# A nanobody against a FabA-like protein from Rhodococcus

Target, the FabA-like protein: MSAATPVATAIVIRPDADGAFEGSMVVDPDDPIFAGHYPGFPIYPGVCLAEVAHRVALTALGRPDIRLAEIESSRFLYPIAPGDRLLISGKAIGMRCAVDIHVAHQPQPVRAARVRLSFRSEDE

Starting nanobody (both chains numbered sequentially): EVKLVESGGGLVQPGGSLRLSCAASGSLSSLSLVGWYRQTPGKQRDLVADIFGGSDIHYGDSVKGRFTISRDNTKNTVYLQMNSLKPEDTAVYYCYGFSFSTGNYWGQGTQVTVSS

Folding the sequences together gives this model.
């Protein structure tokens, strides 16, 4: 069985009014994905970042009846390494969500990814 | 706009304690990440401690177990309690804040000197 769960990483989400939310996680330095991506220069893959954004958006919306309809756009702006701490901000408006991800890096956070997502209801 | 002002630095003997304060001129709650960095001459600023949100706290390895960061929303202030101070803790300590929408804020720094 081919499970596509990349990392069981704790993502702490703090929802706010008006569909806004913030969260954080630490990229597991022992994630087996790094052995293949890339030897000698480990970089957290963009598909894993998109999955992080997807999981964060689902958690923040808190509705069991919705599914991802589309990743409308994604931009990867800064490489993420094993052990990096990610700071996550997002805003949901209707069935669409924008997620920004920063690396808590010295001397200050650097934007690493922007992901736009849309969702649909399962009952439709 | 937020301004950050540090206080509480000074000279202390090894093994002693100091408490640093960082007063925010705007709402501290508008900053998603608040904390402390330190810098010795000729070196990069190093993370001492920070708080993301209300309770997601991280410490630098060299201070873990000796330093405690906290925030008091009623006083709009972030604190750093520094215990068991060592000469290698000597540095300028900077208050730091980050907002996803408005960016980074740095205080002016306060000197801490640990010497016998």
């Amino acid at each position: 069985m081919s499970a596509a769960t990349p990392v069981a990483t704790a993502i702490v989400i703090r929802p706010d009014a008006d569909g806004a939310f913030e969260g954080s996680m630490v990229v597991d330095p022992d994630d087996p994905i790094f052995a293949g991506h890339y030897p000698g220069f480990p970089i957290y893959p963009g598909v894993c970042l998109a999955e992080v954004a997807h999981r964060v958006a689902l958690t923040a919306l808190g509705r069991p009846d919705i599914r991802l309809a589309e990743i409308e756009s994604s931009r990867f702006l800064y490489p993420i390494a094993p052990g990096d701490r990610l700071l996550i901000s997002g805003k949901a408006i209707g069935m669409r969500c924008a997620v920004d991800i920063h690396v808590a890096h010295q001397p200050q956070p650097v934007r690493a990814a922007r992901v736009r997502l849309s969702f649909r209801s399962e009952d439709e | 706009e937020v301004k950050l002002v540090e206080s509480g630095g000074g000279l202390v003997q090894p093994g002693g304690s100091l408490r640093l304060s960082c007063a925010a001129s705007g709402s501290l709650s508008s900053l998603s990440l608040v904390g402390w960095y330190r810098q010795t001459p000729g070196k990069q600023r190093d993370l001492v401690a920070d708080i993301f949100g209300g309770s997601d706290i991280h410490y630098g390895d060299s201070v873990k177990g000796r330093f405690t960061i906290s925030r008091d929303n009623t006083k709009n202030t972030v604190y750093l309690q520094m215990n068991s101070l060592k000469p290698e803790d000597t540095a300028v300590y900077y208050c730091y804040g980050f907002s996803f929408s408005t960016g980074n804020y740095w205080g002016q720094g306060t000197q801490v000197t640990v010497s016998s």

Every gain, loss and unchanged result described here was estimated by computation, as was every structure, and none was measured.

## CDR3 and its CDR2 neighbour

The first variant put lysine in place of the binder's Ser101, in CDR3, which neither helped nor hurt predicted binding. The serine had no steady contact with the target, and the longer, positively charged lysine found none either. The starting design remained the reference, the best design so far and the basis for the next variant.

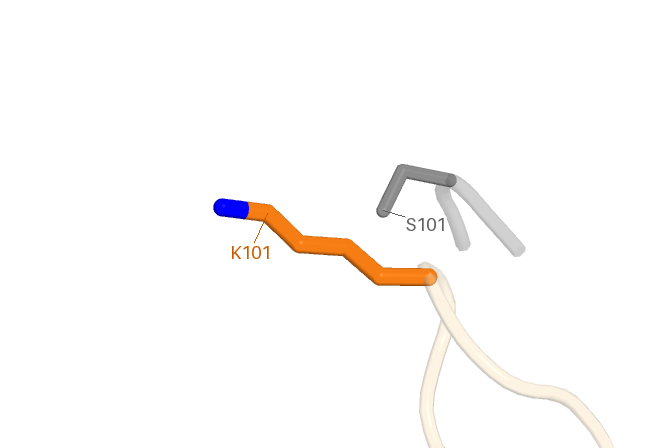
Lysine in place of Ser101, with the old side chain gray and the new one orange; target residues, blue in the close-ups, are too distant to be drawn here. Throughout, dashed lines are the polar contacts of just the one model drawn; the discussion ignores those that don't recur across predictions.

When leucine in place of Phe52 (CDR2) and tyrosine in place of Phe98 (CDR3) were introduced together, predicted binding declined sharply. Phe52 had rested against the target's Glu22, Gly23, Ser24 and Leu87, and Phe98 against its His102 and Pro109. The variant could not be placed reliably on the target. Either the loss of one ring or the hydroxyl added to the other might have been responsible, and both mutations were dropped.

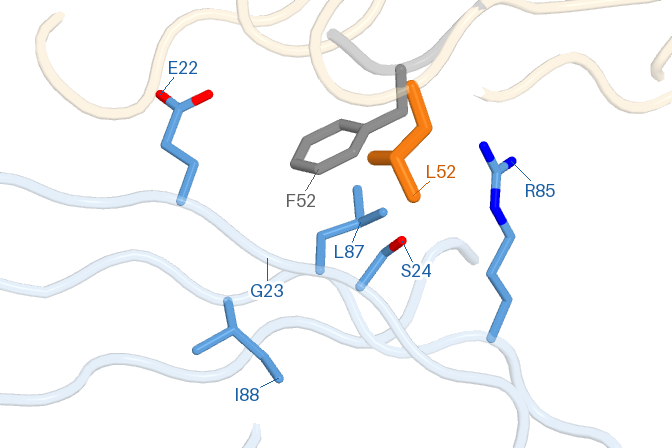
Leucine in place of Phe52, with the variant laid onto the earlier pose beside the target's Glu22, Gly23, Ser24 and Leu87.

Alanine in place of Asn104, in CDR3, made the nanobody bind better in the prediction. The asparagine had lain against the target's loop residue Gln108; alanine kept that contact and added a hydrogen bond to it through its own backbone. The smaller side chain may have let the two loops settle together.

Elsewhere, the binder's Leu33 and Asp50 gained packing against the target's Arg85, and its Arg45 against Gln106. The binder's Asp56 lost a hydrogen bond to Ser24, and its Tyr96 left Gln108 and Pro109. This variant became the reference.

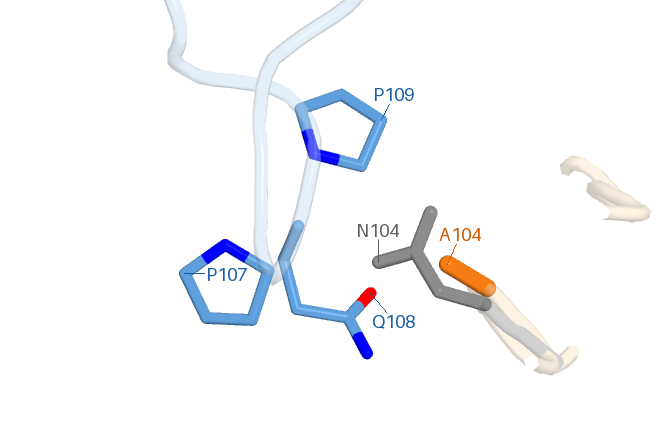
Alanine in place of Asn104, with the old binder laid onto the new pose near the target's Pro107, Gln108 and Pro109.

## CDR1 and CDR2 against the target's strands

With tryptophan in place of Leu33, in CDR1, the computed change in binding was a large decrease. Leucine had packed against the target's Arg85, whose long side chain offers a hydrocarbon stem as well as a charge. No convincing complex emerged with tryptophan, perhaps because its rigid double ring did not fit the same space. Leucine stayed.

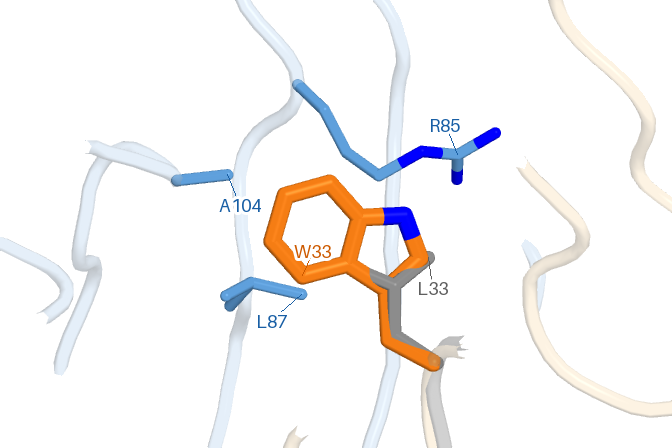
Tryptophan in place of Leu33, with the variant laid onto the earlier pose near the target's Arg85 and Leu87.

Given asparagine in place of Phe52 and tyrosine in place of His58, both in CDR2, expected binding dropped steeply. In the reference, Phe52 covered the target's Val12, Gly23 and Ser24, while His58 touched its Val26. The variant's position on the target was uncertain, and it was discarded. A small polar amide would be a poor substitute for a broad nonpolar ring, although the tyrosine could also have contributed.

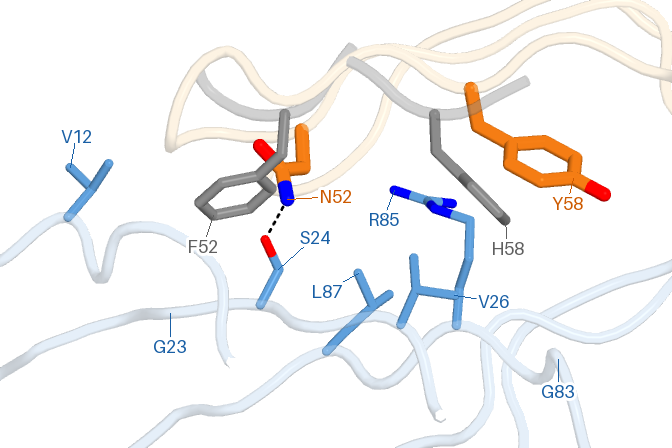
Asparagine in place of Phe52 and tyrosine in place of His58, with the target's Val12, Gly23, Ser24 and Val26.

Isoleucine in place of Leu33 was evaluated alongside leucine in place of Phe52, and the pair badly hurt predicted binding. The original residues had packed against the target's Arg85 and its Val12, Gly23 and Ser24 patch, respectively, but the variant gave no dependable pose. Both replacements were hydrophobic, which suggested that shape mattered at one or both positions. Neither was kept.

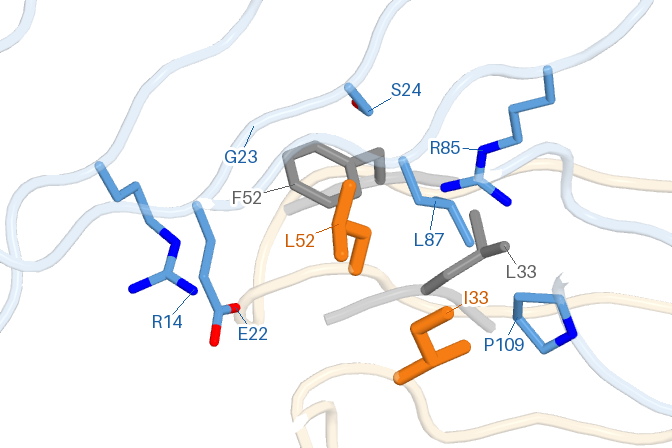
Isoleucine in place of Leu33 and leucine in place of Phe52, near the target's Gly23, Ser24, Arg85 and Leu87.

When isoleucine in place of Phe52 was introduced alone, modelled binding again declined greatly. Isoleucine left the target's Val12, Gly23 and Ser24 for Arg85 and Leu87, and the whole nanobody shifted. The binder's Leu33 moved from Arg85 to Leu87, its Asp50 stopped packing on Arg85, and its Arg45 left Gln106. New contacts from the binder's His58 to Arg85 and from its Tyr96 to the backbone of Pro107 did not compensate.

Glycine has no side chain, so a flat ring can lie close to the strand at the target's Gly23. That would explain why every variant lacking Phe52 fared so poorly, and the phenylalanine was retained.

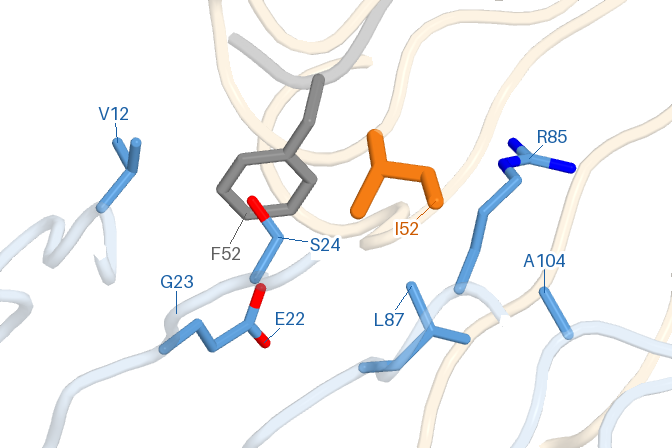
Isoleucine in place of Phe52, with the target's Val12, Gly23, Ser24, Arg85 and Leu87.

## Along the CDR3 loop

Lysine in place of Ser101, now on the Ala104 background, made the nanobody a better predicted binder. Where serine had no lasting contact, lysine formed a salt bridge with the target's Asp16. The same mutation had been neutral in the starting design, so the adjustments that came with Ala104 may have brought the carboxylate within reach. This variant became the reference.

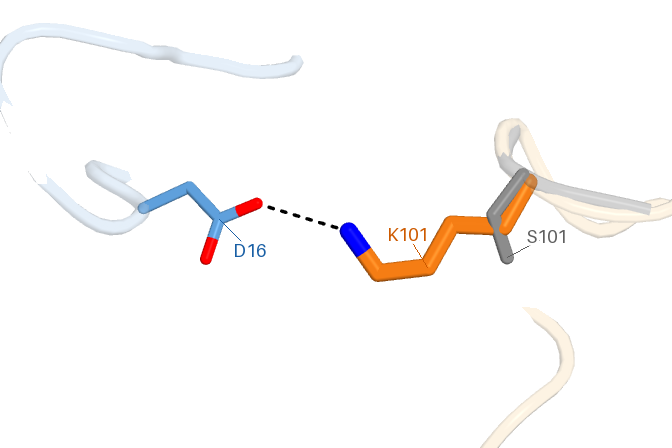
Lysine in place of Ser101, with the target's Asp16.

For tyrosine in place of Phe100, the predicted change in binding was a decrease. Phenylalanine had packed against the target's Glu22, Leu87, Ile88 and Ser89. Tyrosine hydrogen-bonded to the backbone of Gly23 but lost touch with Ile88, and the binder's Ser32 lost its hydrogen bond to the target's Arg14. Accommodating the hydroxyl apparently cost more than its new bond returned, so Phe100 stayed.

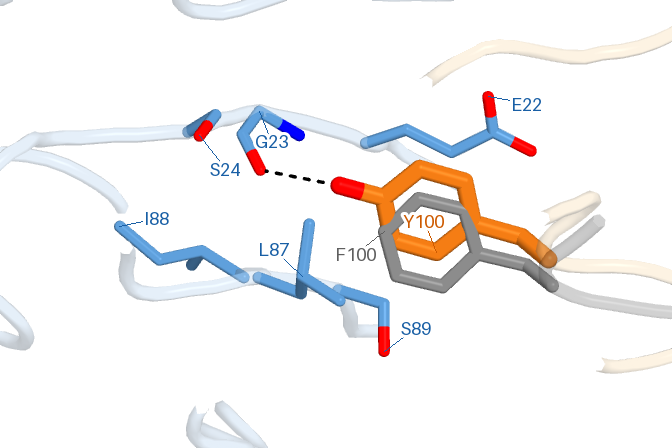
Tyrosine in place of Phe100, with the target's Glu22, Gly23, Leu87, Ile88 and Ser89.

Given serine in place of Lys101 and aspartate in place of Ala104, computed binding dropped a long way. Lysine had paired with the target's Asp16 and alanine had lain against its Gln108; without them, no trustworthy pose was found. An earlier reference had differed from this variant only in having Ala104, which pointed to the aspartate as a problem beyond the lost salt bridge. A charge may be costly to bury against that target loop, where neutral asparagine had been tolerated. The reference was unchanged.

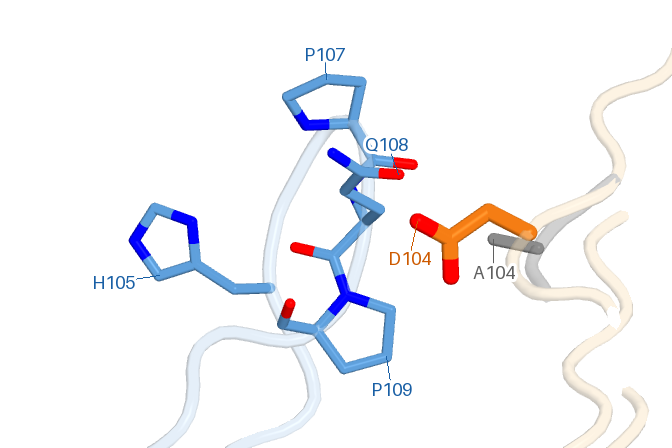
Aspartate in place of Ala104, with the variant laid onto the earlier pose near the target's Pro107, Gln108 and Pro109.

Leucine in place of Phe98 was evaluated next, and it severely hurt predicted binding. Both side chains packed against the target's Leu87 and Pro109. The binder's Ser32 lost its hydrogen bond to Arg14, while its Phe52 gained contact with Arg14 and its Tyr37 with Gln106. These changes did not readily explain so large a loss, though a ring may cover proline and leucine more fully than an aliphatic chain. The mutation was rejected.

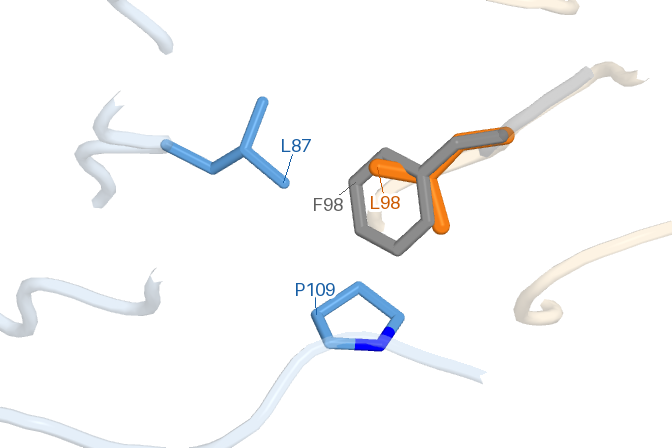
Leucine in place of Phe98, with the target's Leu87 and Pro109.

## Around the target's Arg85 and Leu87

When phenylalanine in place of Gly53 and lysine in place of Asp56 were introduced into CDR2, expected binding declined heavily. Gly53 had only grazed the target's Arg14. Asp56 had touched Val12 and held Arg85 through both a backbone hydrogen bond and a salt bridge. The variant could not be docked with confidence and was set aside. Crowding at position 53 and charge repulsion at position 56 were both plausible, but could not be separated.

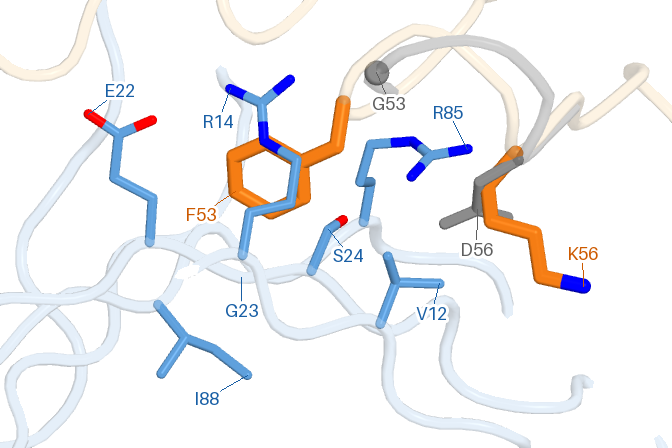
Phenylalanine in place of Gly53 and lysine in place of Asp56, with the variant laid onto the earlier pose near the target's Val12, Arg14 and Arg85.

Tyrosine in place of Phe98, this time alone, left the nanobody binding about the same in the prediction. It preserved the packing against the target's Leu87 and Pro109, supporting the idea that this position needed a ring and had room for a hydroxyl. It also cast suspicion on Leu52 in the earlier variant that combined the two, although the background had since changed. The reference kept Phe98.

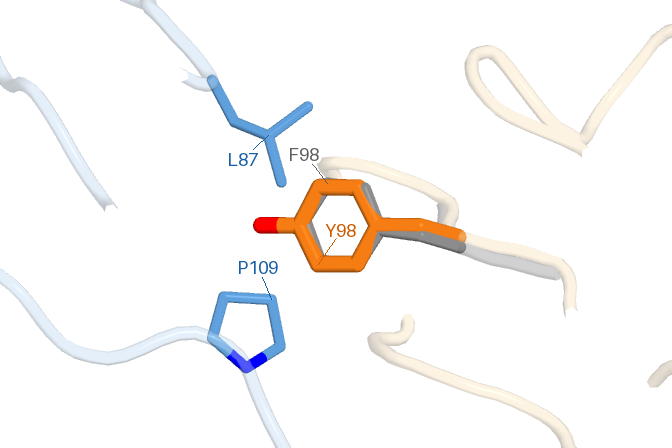
Tyrosine in place of Phe98, with the target's Leu87 and Pro109.

With serine in place of Leu33, the modelled change in binding was a large decrease. Leucine by now packed against both Arg85 and Leu87 of the target, and the serine variant had no well-defined pose. Since a much larger residue had also fared badly, the site seemed to need a nonpolar side chain of about leucine's size. Leu33 was retained.

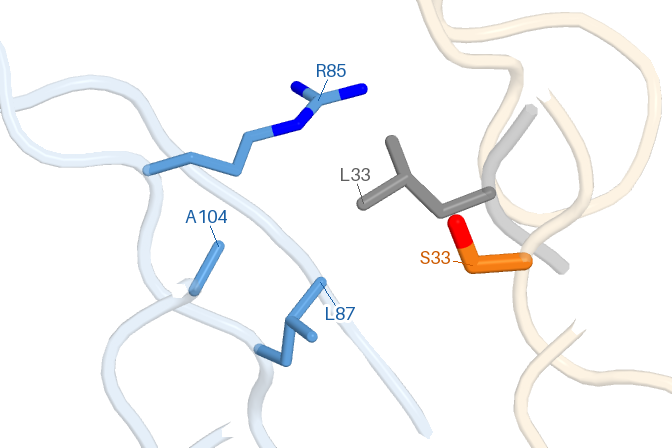
Serine in place of Leu33, with the target's Arg85 and Leu87.

Given serine in place of Asp56 and arginine in place of His58, predicted binding rose. Serine gave up the salt bridge with the target's Arg85 and the contact with Val12, but kept the backbone hydrogen bond to Arg85 and made another hydrogen bond to it. Arginine preserved histidine's contact with Val26, packed against Arg85 and hydrogen-bonded to the backbone of Gly83.

This brought two positive charges close together. Arginines can stack despite their charge, however, and the binder's Asp50 still supplied a counter-charge to Arg85. Neither mutation could be credited alone, and both passed into the new reference.

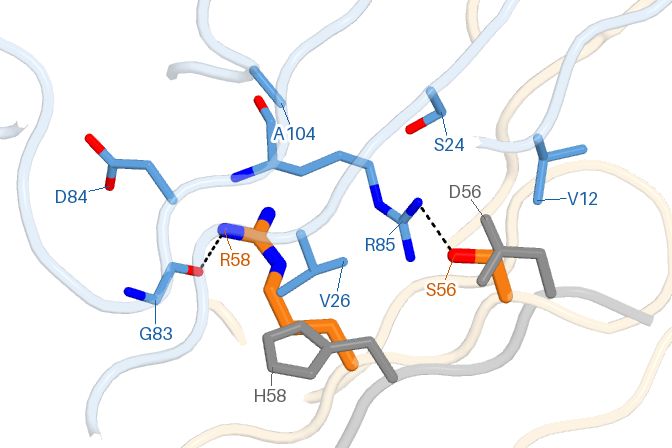
Serine in place of Asp56 and arginine in place of His58, with the target's Val12, Val26, Gly83 and Arg85.

Asparagine in place of Asp50 was evaluated with methionine in place of Ile57, and these CDR2 mutations greatly hurt predicted binding. Asp50 had packed against the target's Arg85 and formed a salt bridge with it, whereas Ile57 had merely brushed it. No credible pose resulted. Removing the remaining acidic partner of Arg85 was the likelier cause, though methionine was not tested separately. Neither mutation was kept.

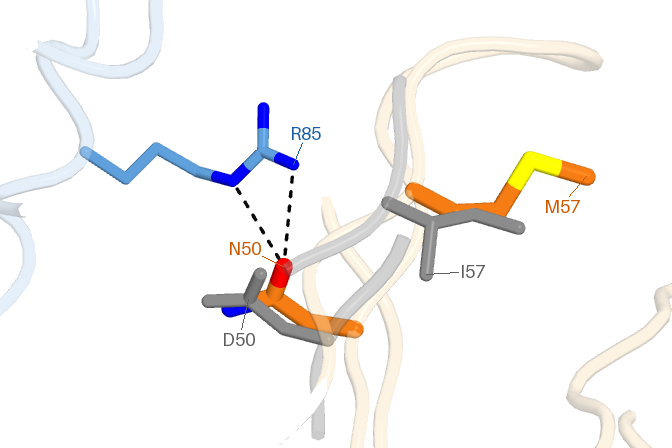
Asparagine in place of Asp50 and methionine in place of Ile57, with the target's Arg85.

## The interface as a whole

The best design carried Ser56, Arg58, Lys101 and Ala104. It was predicted to bind far better than the starting nanobody, with a confidently modelled interface.

Its sequence: EVKLVESGGGLVQPGGSLRLSCAASGSLSSLSLVGWYRQTPGKQRDLVADIFGGSSIRYGDSVKGRFTISRDNTKNTVYLQMNSLKPEDTAVYYCYGFSFKTGAYWGQGTQVTVSS

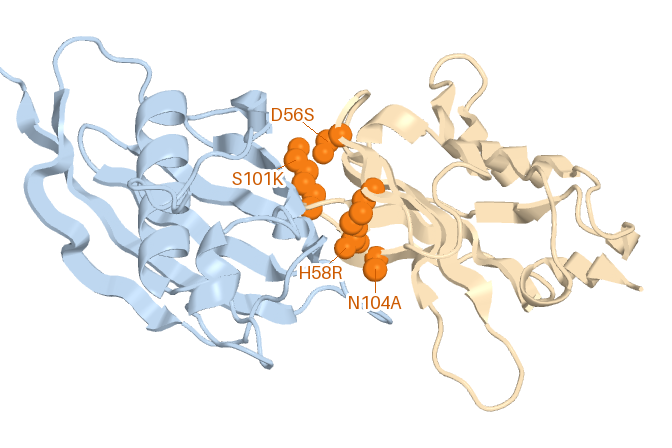
The final complex, with the target pale blue, the binder pale orange and the side chains that differ from the start as orange spheres.

The predictions favored three aromatic binder residues: phenylalanine at 52 over the target's Val12, Gly23, Ser24 and Leu87; phenylalanine at 100 against Glu22 and Leu87 to Ser89; and phenylalanine or tyrosine at 98 against Leu87 and Pro109. Around the target's Arg85, they favored leucine at 33, the acidic Asp50, and Ser56 together with Arg58. The binder's Ser32 added hydrogen bonds to the target's Arg14 and Glu22.

At the target's loop from Gln106 to Pro109, the preference was for a small, neutral residue at binder position 104, alongside contacts from the framework's Tyr37, Gln44, Arg45 and Trp106. Lysine at 101 was favored once it could reach the target's Asp16, although that salt bridge was not among the final model's contacts.

The predictions argued against replacing the rings at 52 or 98 with aliphatic chains, adding a hydroxyl at 100, making residue 33 much larger or smaller, and placing an acid at 104. Less certainly, because those mutations came in pairs, they also disfavored neutralizing Asp50, adding bulk at 53 and putting lysine at 56.